Mutations in a minibinder against a ChrR-like cupin

The target was a ChrR-like cupin domain-containing protein from unclassified Candidatus Rokubacteria.

Target sequence: MTAPPVSLYVDPASRAWVERRPGVHWKTLWEEGDRRAVLIRYDAGAVIPRHRHLGDEQIWVLEGAVSDDTGVCRAGAYARRPPGCVHTVTSKDGALVVALMSGSTEPC

Starting binder sequence: NRLARRLLRNAEKIAAQYADDEDRAVRRAIRRKLRRSPGATAGDTERVIRRIDALMREYRRRHGIPPGRGSQ

Structure prediction before any mutation:
């Protein structure tokens, strides 16, 4: 029995980029348990090595594009990585992406 | 063992590429890969894991990545 939660407003400019992997930078917008929303910047040529999603990931591309072996998600578009999805992600020319994620990934 | 030597030669690159993954998931992947390699000993595997673990922690520290993101 607690007060209902209120809206969270986040100004991304107030957060620092953290390079989580070479060429892949995060700004965490919020995080609760295993769930989080993150702004991700891919430098041109960035690669996330082959991995399996153990949770769910939804992305919206704001600028540029990200690709895997089955498709490309360009600015204005959406992609979902359901649990069990295995892929390598690349961004030839760079990208800015909002991701809503739960759970983790594992290398494979 | 040839695979173990290659992983050690490339350990800094590997550690950077996997720095955002959970430590135990990375260890599992290394063990699986070396178990399938002819001639890899338990000693080879432990040496590779120890080196990559250390480099992953160093990368995370250098880049301000929280040590406990999703890991146990």

All structures and outcomes below were computed rather than measured, and remain plausible but untested predictions.

Mutant 1. Gln17Leu/Gly70His changed two binder positions. Gln17, in helix 1, made a backbone hydrogen bond to target Arg21 and lay against target Pro49, while Gly70, in the C-terminal tail, had no lasting contact. Predicted affinity increased over the starting design, and this mutant became the parent. Leu17 kept the old contacts and added target Pro22, His70 grazed target Arg20, and binder Ile65 reached target Val18. A nonpolar leucine may suit the proline rings, but the gain could not be assigned to either mutation.

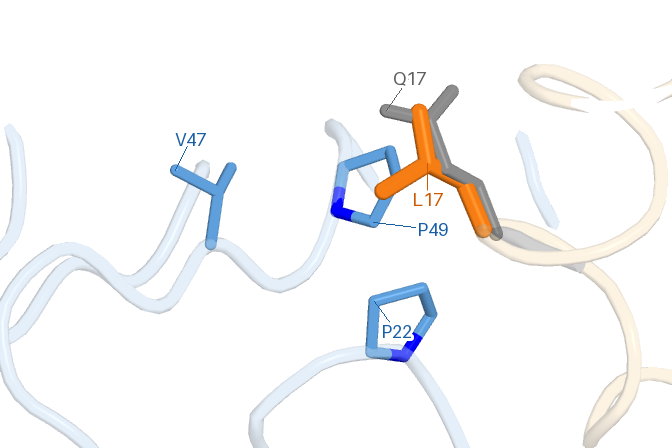
Gln17Leu, with the old side chain in gray, the new one in orange, and target Pro22, Val47 and Pro49 in blue. Only one of the repeated predictions is pictured each time, with dashes for its possible hydrogen bonds; the text follows the consensus of the predictions, so the two can differ.

Mutant 2. Gly64Trp replaced a loop glycine after helix 3 that only brushed target Val18. For this variant, the modelled strength of binding shrank sharply, and the parent was kept. The binder could not be placed reliably on the target. The loop may need glycine's backbone freedom or lack room for an indole ring.

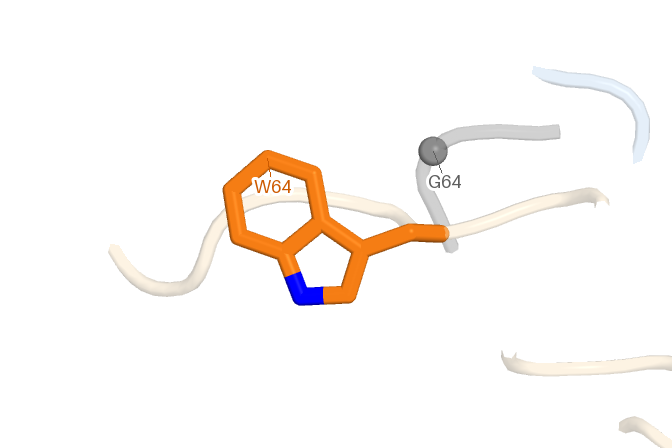
Gly64Trp, with no target residue near enough to be drawn.

Mutant 3. Tyr18Glu replaced a helix 1 ring that rested on target Pro49 and Pro107. The mutation was predicted to strongly disfavor binding and was dropped. No dependable bound arrangement emerged. Aromatic rings stack well on prolines, and a charged glutamate was probably a poor cover for this nonpolar surface.

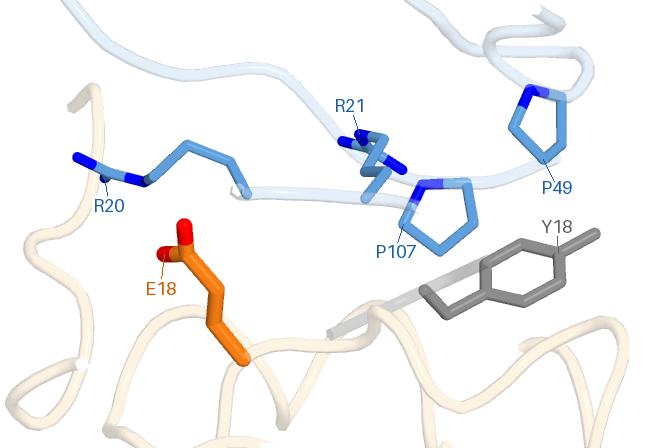
Tyr18Glu laid onto the parent's pose, with target Arg20, Arg21, Pro49 and Pro107.

Mutant 4. Ala29Met lengthened a helix 2 side chain that touched target Pro107. When it was applied, predicted binding went up, and the mutant became the parent. Met29 covered both Pro107 and target Cys108, suggesting that its flexible, nonpolar chain reached surface that alanine could not. Elsewhere, binder Ile65 left target Val18, and binder Arg69 no longer sat near the like-charged target Arg36, which may also have helped.

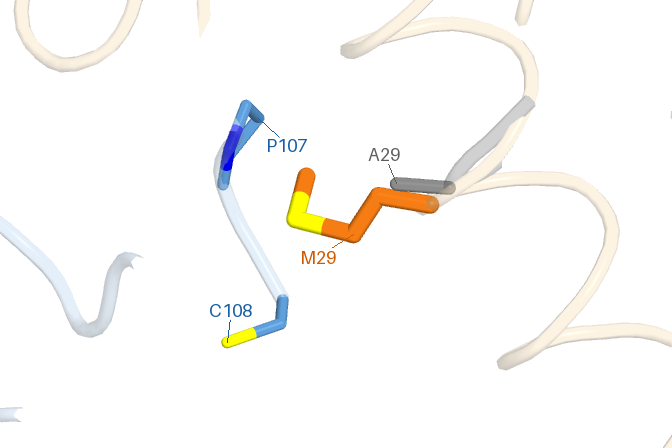
Ala29Met beside target Pro107 and Cys108.

Mutant 5. Asp21Gly removed a side chain, in the loop after helix 1, that formed a salt bridge with target Arg21 and touched target Pro107. Computed affinity decreased greatly relative to the parent, which was retained. Gly21 held no stable contact, and binder Asp20 stopped packing against target Arg21. Emptying this spot and loosening the loop could both have contributed.

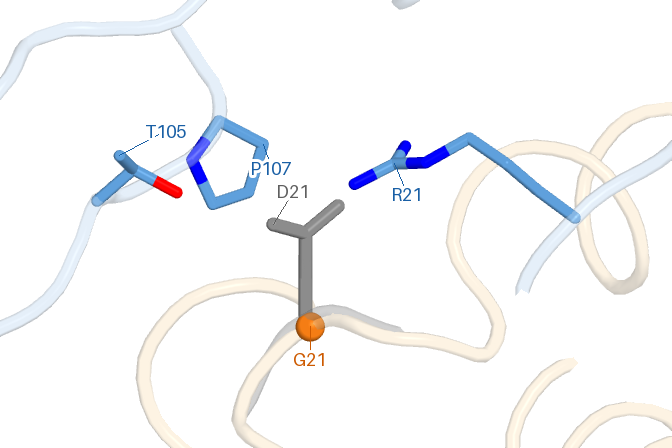
Asp21Gly with target Arg21, Thr105 and Pro107.

Mutant 6. Ser71Gly trimmed a tail residue that lightly touched target Trp26 and Arg36. The predicted strength of binding persisted at about the same level, and the parent stayed. Glycine made no consistent contact, so the serine's marginal contacts seemed to be worth little in this parent.

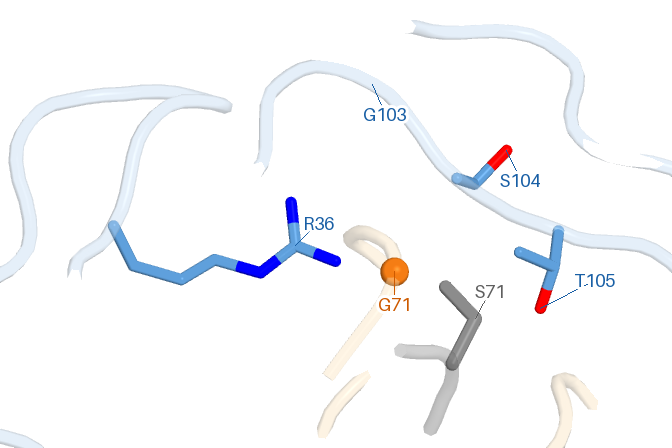
Ser71Gly with target Arg36, Gly103, Ser104 and Thr105.

Mutant 7. Arg28Tyr replaced the helix 2 arginine that formed a salt bridge with target Glu106. The mutation heavily disfavored modelled binding and was discarded. The complex had no trustworthy geometry, leaving the cause uncertain. Tyrosine both removed a charge and introduced a rigid ring, and a poor fit of that ring could have been enough.

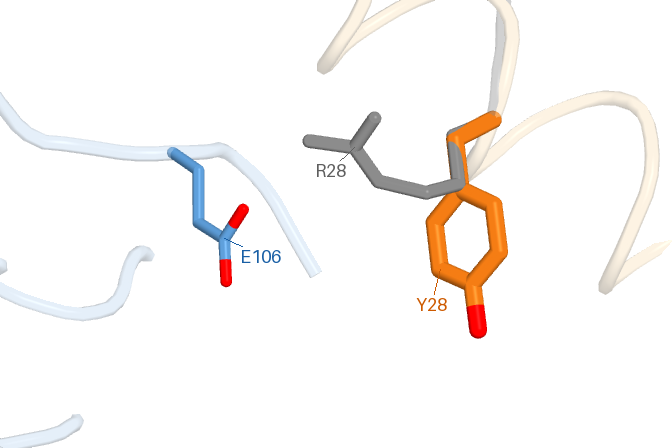
Arg28Tyr superimposed on the parent's pose, with target Glu106.

Mutant 8. Lys33Met changed a helix 2 residue in glancing contact with target Cys108. With this mutation, expected binding went down, so Lys33 was kept. Met33 found no regular partner, and binder Met29 lost its contact with Cys108. The cost may therefore have been indirect, arising from disturbed packing one helical turn away.

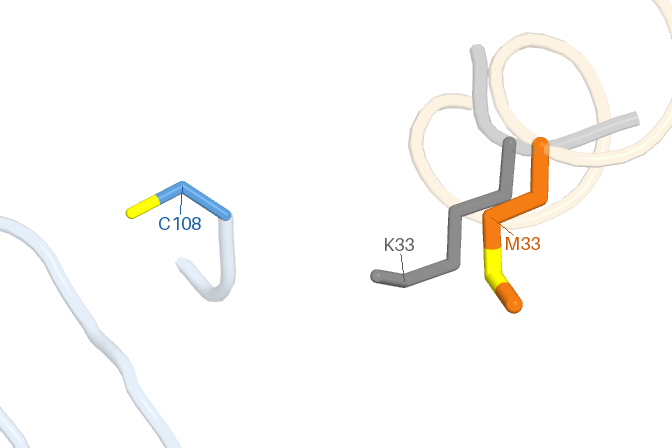
Lys33Met near target Cys108.

Mutant 9. Ala16Met enlarged a helix 1 residue that sat against target Pro22. Predicted affinity decreased compared with the parent, and the mutation was not carried forward. Met16 still touched Pro22 and gained no new partner. A methyl group probably sufficed there, with a longer chain being harder to accommodate.

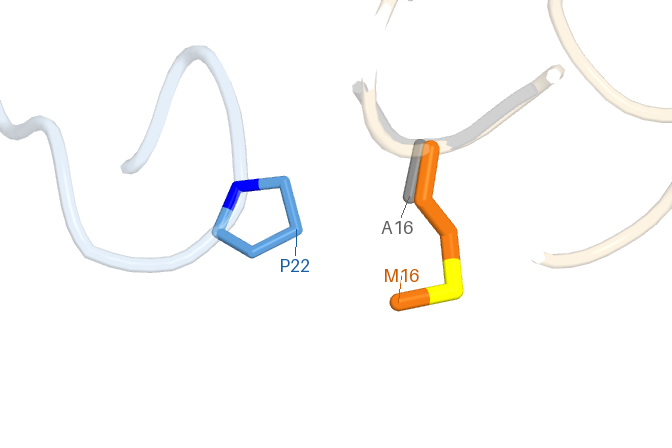
Ala16Met beside target Pro22.

Mutant 10. Ala19Trp/Gln72Tyr introduced two aromatic residues. Ala19, in helix 1, had skimmed target Arg20, and the terminal Gln72 had leaned on target Trp26. The computed strength of binding shrank severely, and the parent stood. No reliable placement was found for the binder. Either ring might have crowded the interface, but their effects were not separated.

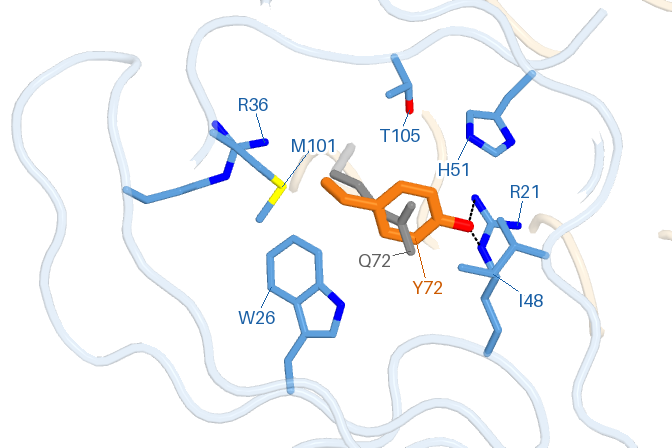
Gln72Tyr among target residues including Trp26, Arg36, Ile48 and Thr105.

Mutant 11. Asp21Trp replaced the loop aspartate that paired with target Arg21 and contacted target Pro107. The mutation favored predicted binding and was adopted into the parent. Trp21 nestled against target Arg21, Ile48, Pro49, His51, Glu106 and Pro107, and hydrogen-bonded to Thr105. In the tail, His70 gained contact with target Asp34, and Ser71 gained hydrogen bonds involving backbone atoms with target Arg36 and Thr105. Binder Asp20 again lost its packing against target Arg21. Since glycine and tryptophan both gave up the salt bridge, filling this site appeared to matter more than keeping the charge.

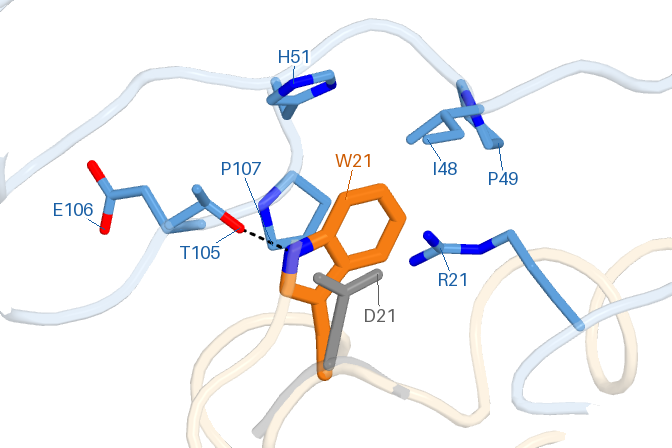
Asp21Trp with target Arg21, Ile48, Pro49, His51, Thr105, Glu106 and Pro107.

Mutant 12. Ala16Leu/His70Tyr changed the alanine next to target Pro22 and the tail histidine lying on target Asp34 and Arg36. When both were applied, modelled binding went down, and neither was kept. Leu16 stayed on Pro22 and Tyr70 added target Ser104, but binder Ser71 lost its hydrogen bond to the backbone of target Thr105. Bulk at position 16 was a plausible cause, given Ala16Met, though the tail change could also have been responsible.

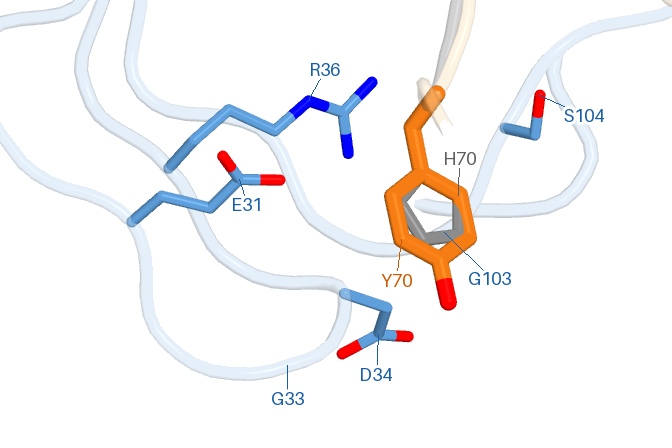
His70Tyr with target residues including Asp34, Arg36 and Ser104.

Mutant 13. Leu17Gln restored the starting residue where leucine touched target Pro49 and made a backbone hydrogen bond to target Arg21. Predicted affinity was roughly maintained, and the parent kept Leu17. Gln17 made the same contacts, and binder His70 gained a backbone hydrogen bond to target Arg20. Either side chain apparently served. This hinted that His70 mattered in the first mutant, although the background had since changed.

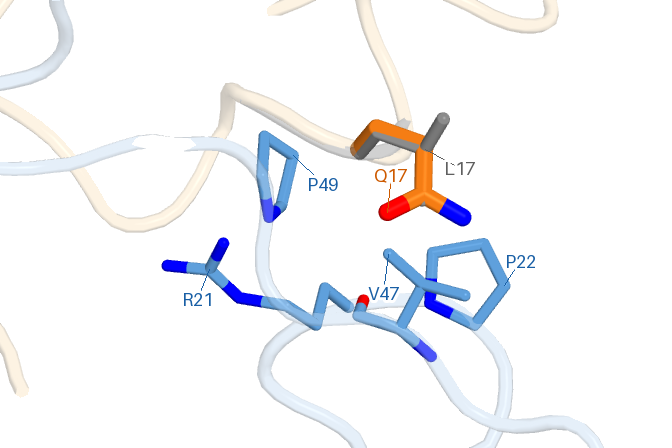
Leu17Gln with target Arg21, Pro22, Val47 and Pro49.

Mutant 14. Arg32Ile/Tyr59Gln altered a helix 2 arginine without a persistent target contact and a helix 3 tyrosine resting on target Arg21. The expected strength of binding held about level, and the parent was unchanged. Neither new residue engaged the target steadily. However, binder Asp20 met target Arg21, binder Pro66 met target Arg20, and binder Arg69 made a backbone hydrogen bond to target Ser104, while Ser71 lost its bond to the target Thr105 backbone. The tyrosine contact was perhaps minor, or was offset by these shifts.

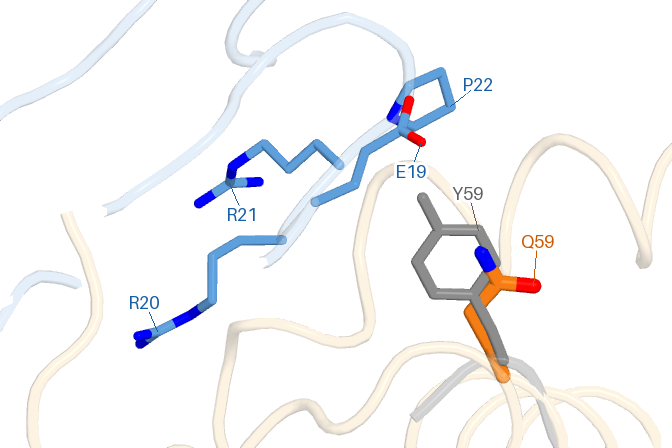
Tyr59Gln with target Glu19, Arg20, Arg21 and Pro22.

Mutant 15. Ala16Leu/Asp20Glu enlarged the alanine facing target Pro22 and the loop aspartate that lay against target Arg20 in a salt bridge. The pair strongly disfavored computed binding and was rejected. Leu16 remained on Pro22, Glu20 formed salt bridges with target Arg20 and Arg21, and binder Arg32 came near the like-charged target Arg52. The added salt bridge did not explain the loss. Crowding at position 16, strain from the longer acid and charge repulsion were all possible causes.

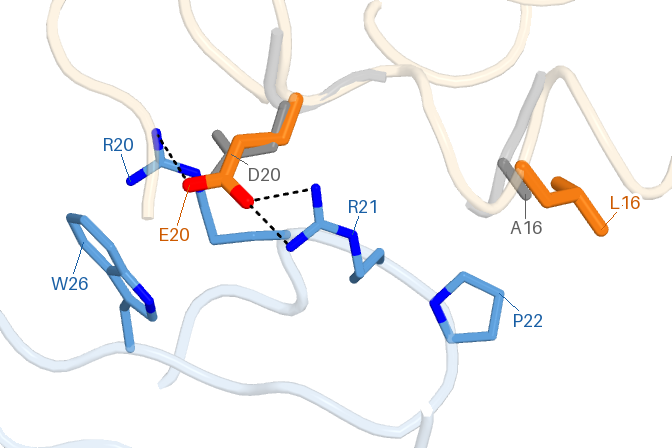
Ala16Leu/Asp20Glu with target Arg20, Arg21, Pro22 and Trp26.

Mutant 16. Arg28Gln neutralized the arginine paired with target Glu106. With this mutation, predicted binding stayed essentially flat, and the parent was retained. Gln28 had no lasting target contact, while binder His70 gained a backbone hydrogen bond to target Arg20. The salt bridge thus seemed dispensable, at least in this parent, and the Arg28Tyr result more likely reflected the ring than the lost charge.

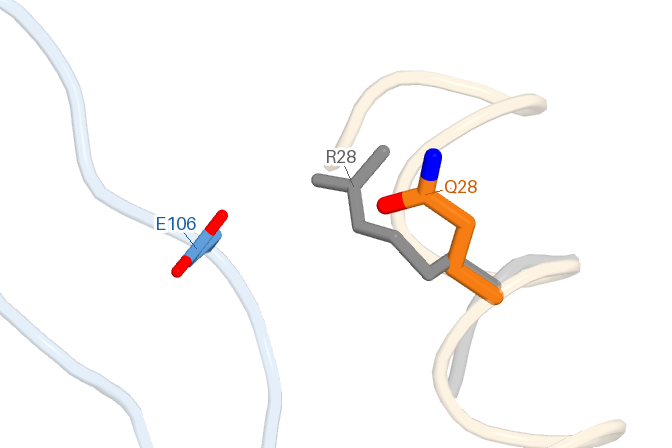
Arg28Gln near target Glu106.

The best design overall was mutant 11, carrying Gln17Leu/Asp21Trp/Ala29Met/Gly70His. It was predicted to bind far better than the starting design, and its interface was modelled with confidence.

Final binder sequence: NRLARRLLRNAEKIAALYADWEDRAVRRMIRRKLRRSPGATAGDTERVIRRIDALMREYRRRHGIPPGRHSQ

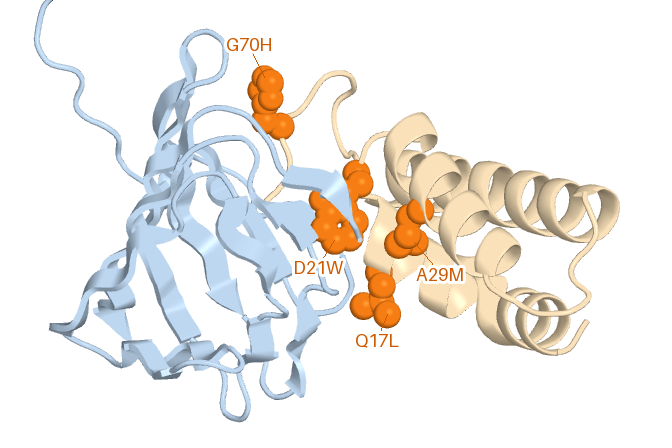
The final complex, with the target in pale blue, the binder in pale orange, and side chains that differ from the start as orange spheres.

The predictions favored aromatic and nonpolar cover for the target surface around Pro49 and Pro107. On the binder, that meant a ring at position 18, a tryptophan at 21 that could both pack and hydrogen-bond, and a methionine at 29 reaching target Cys108. They also favored keeping a small alanine at 16, lysine at 33 and glycine at 64. Aspartate at 20, opposite target Arg20, was the safer choice, although it was never changed alone.

Binder position 17 accepted leucine or glutamine, and 28 accepted arginine or glutamine. In the final model, the tail residues His70, Ser71 and Gln72 extended the interface over target Trp26, Arg36 and Thr105, but their individual value was uncertain. The predictions argued against glutamate at 18, glycine at 21, bulk at 16 or 64, tyrosine at 28, and aromatic residues placed together at 19 and 72.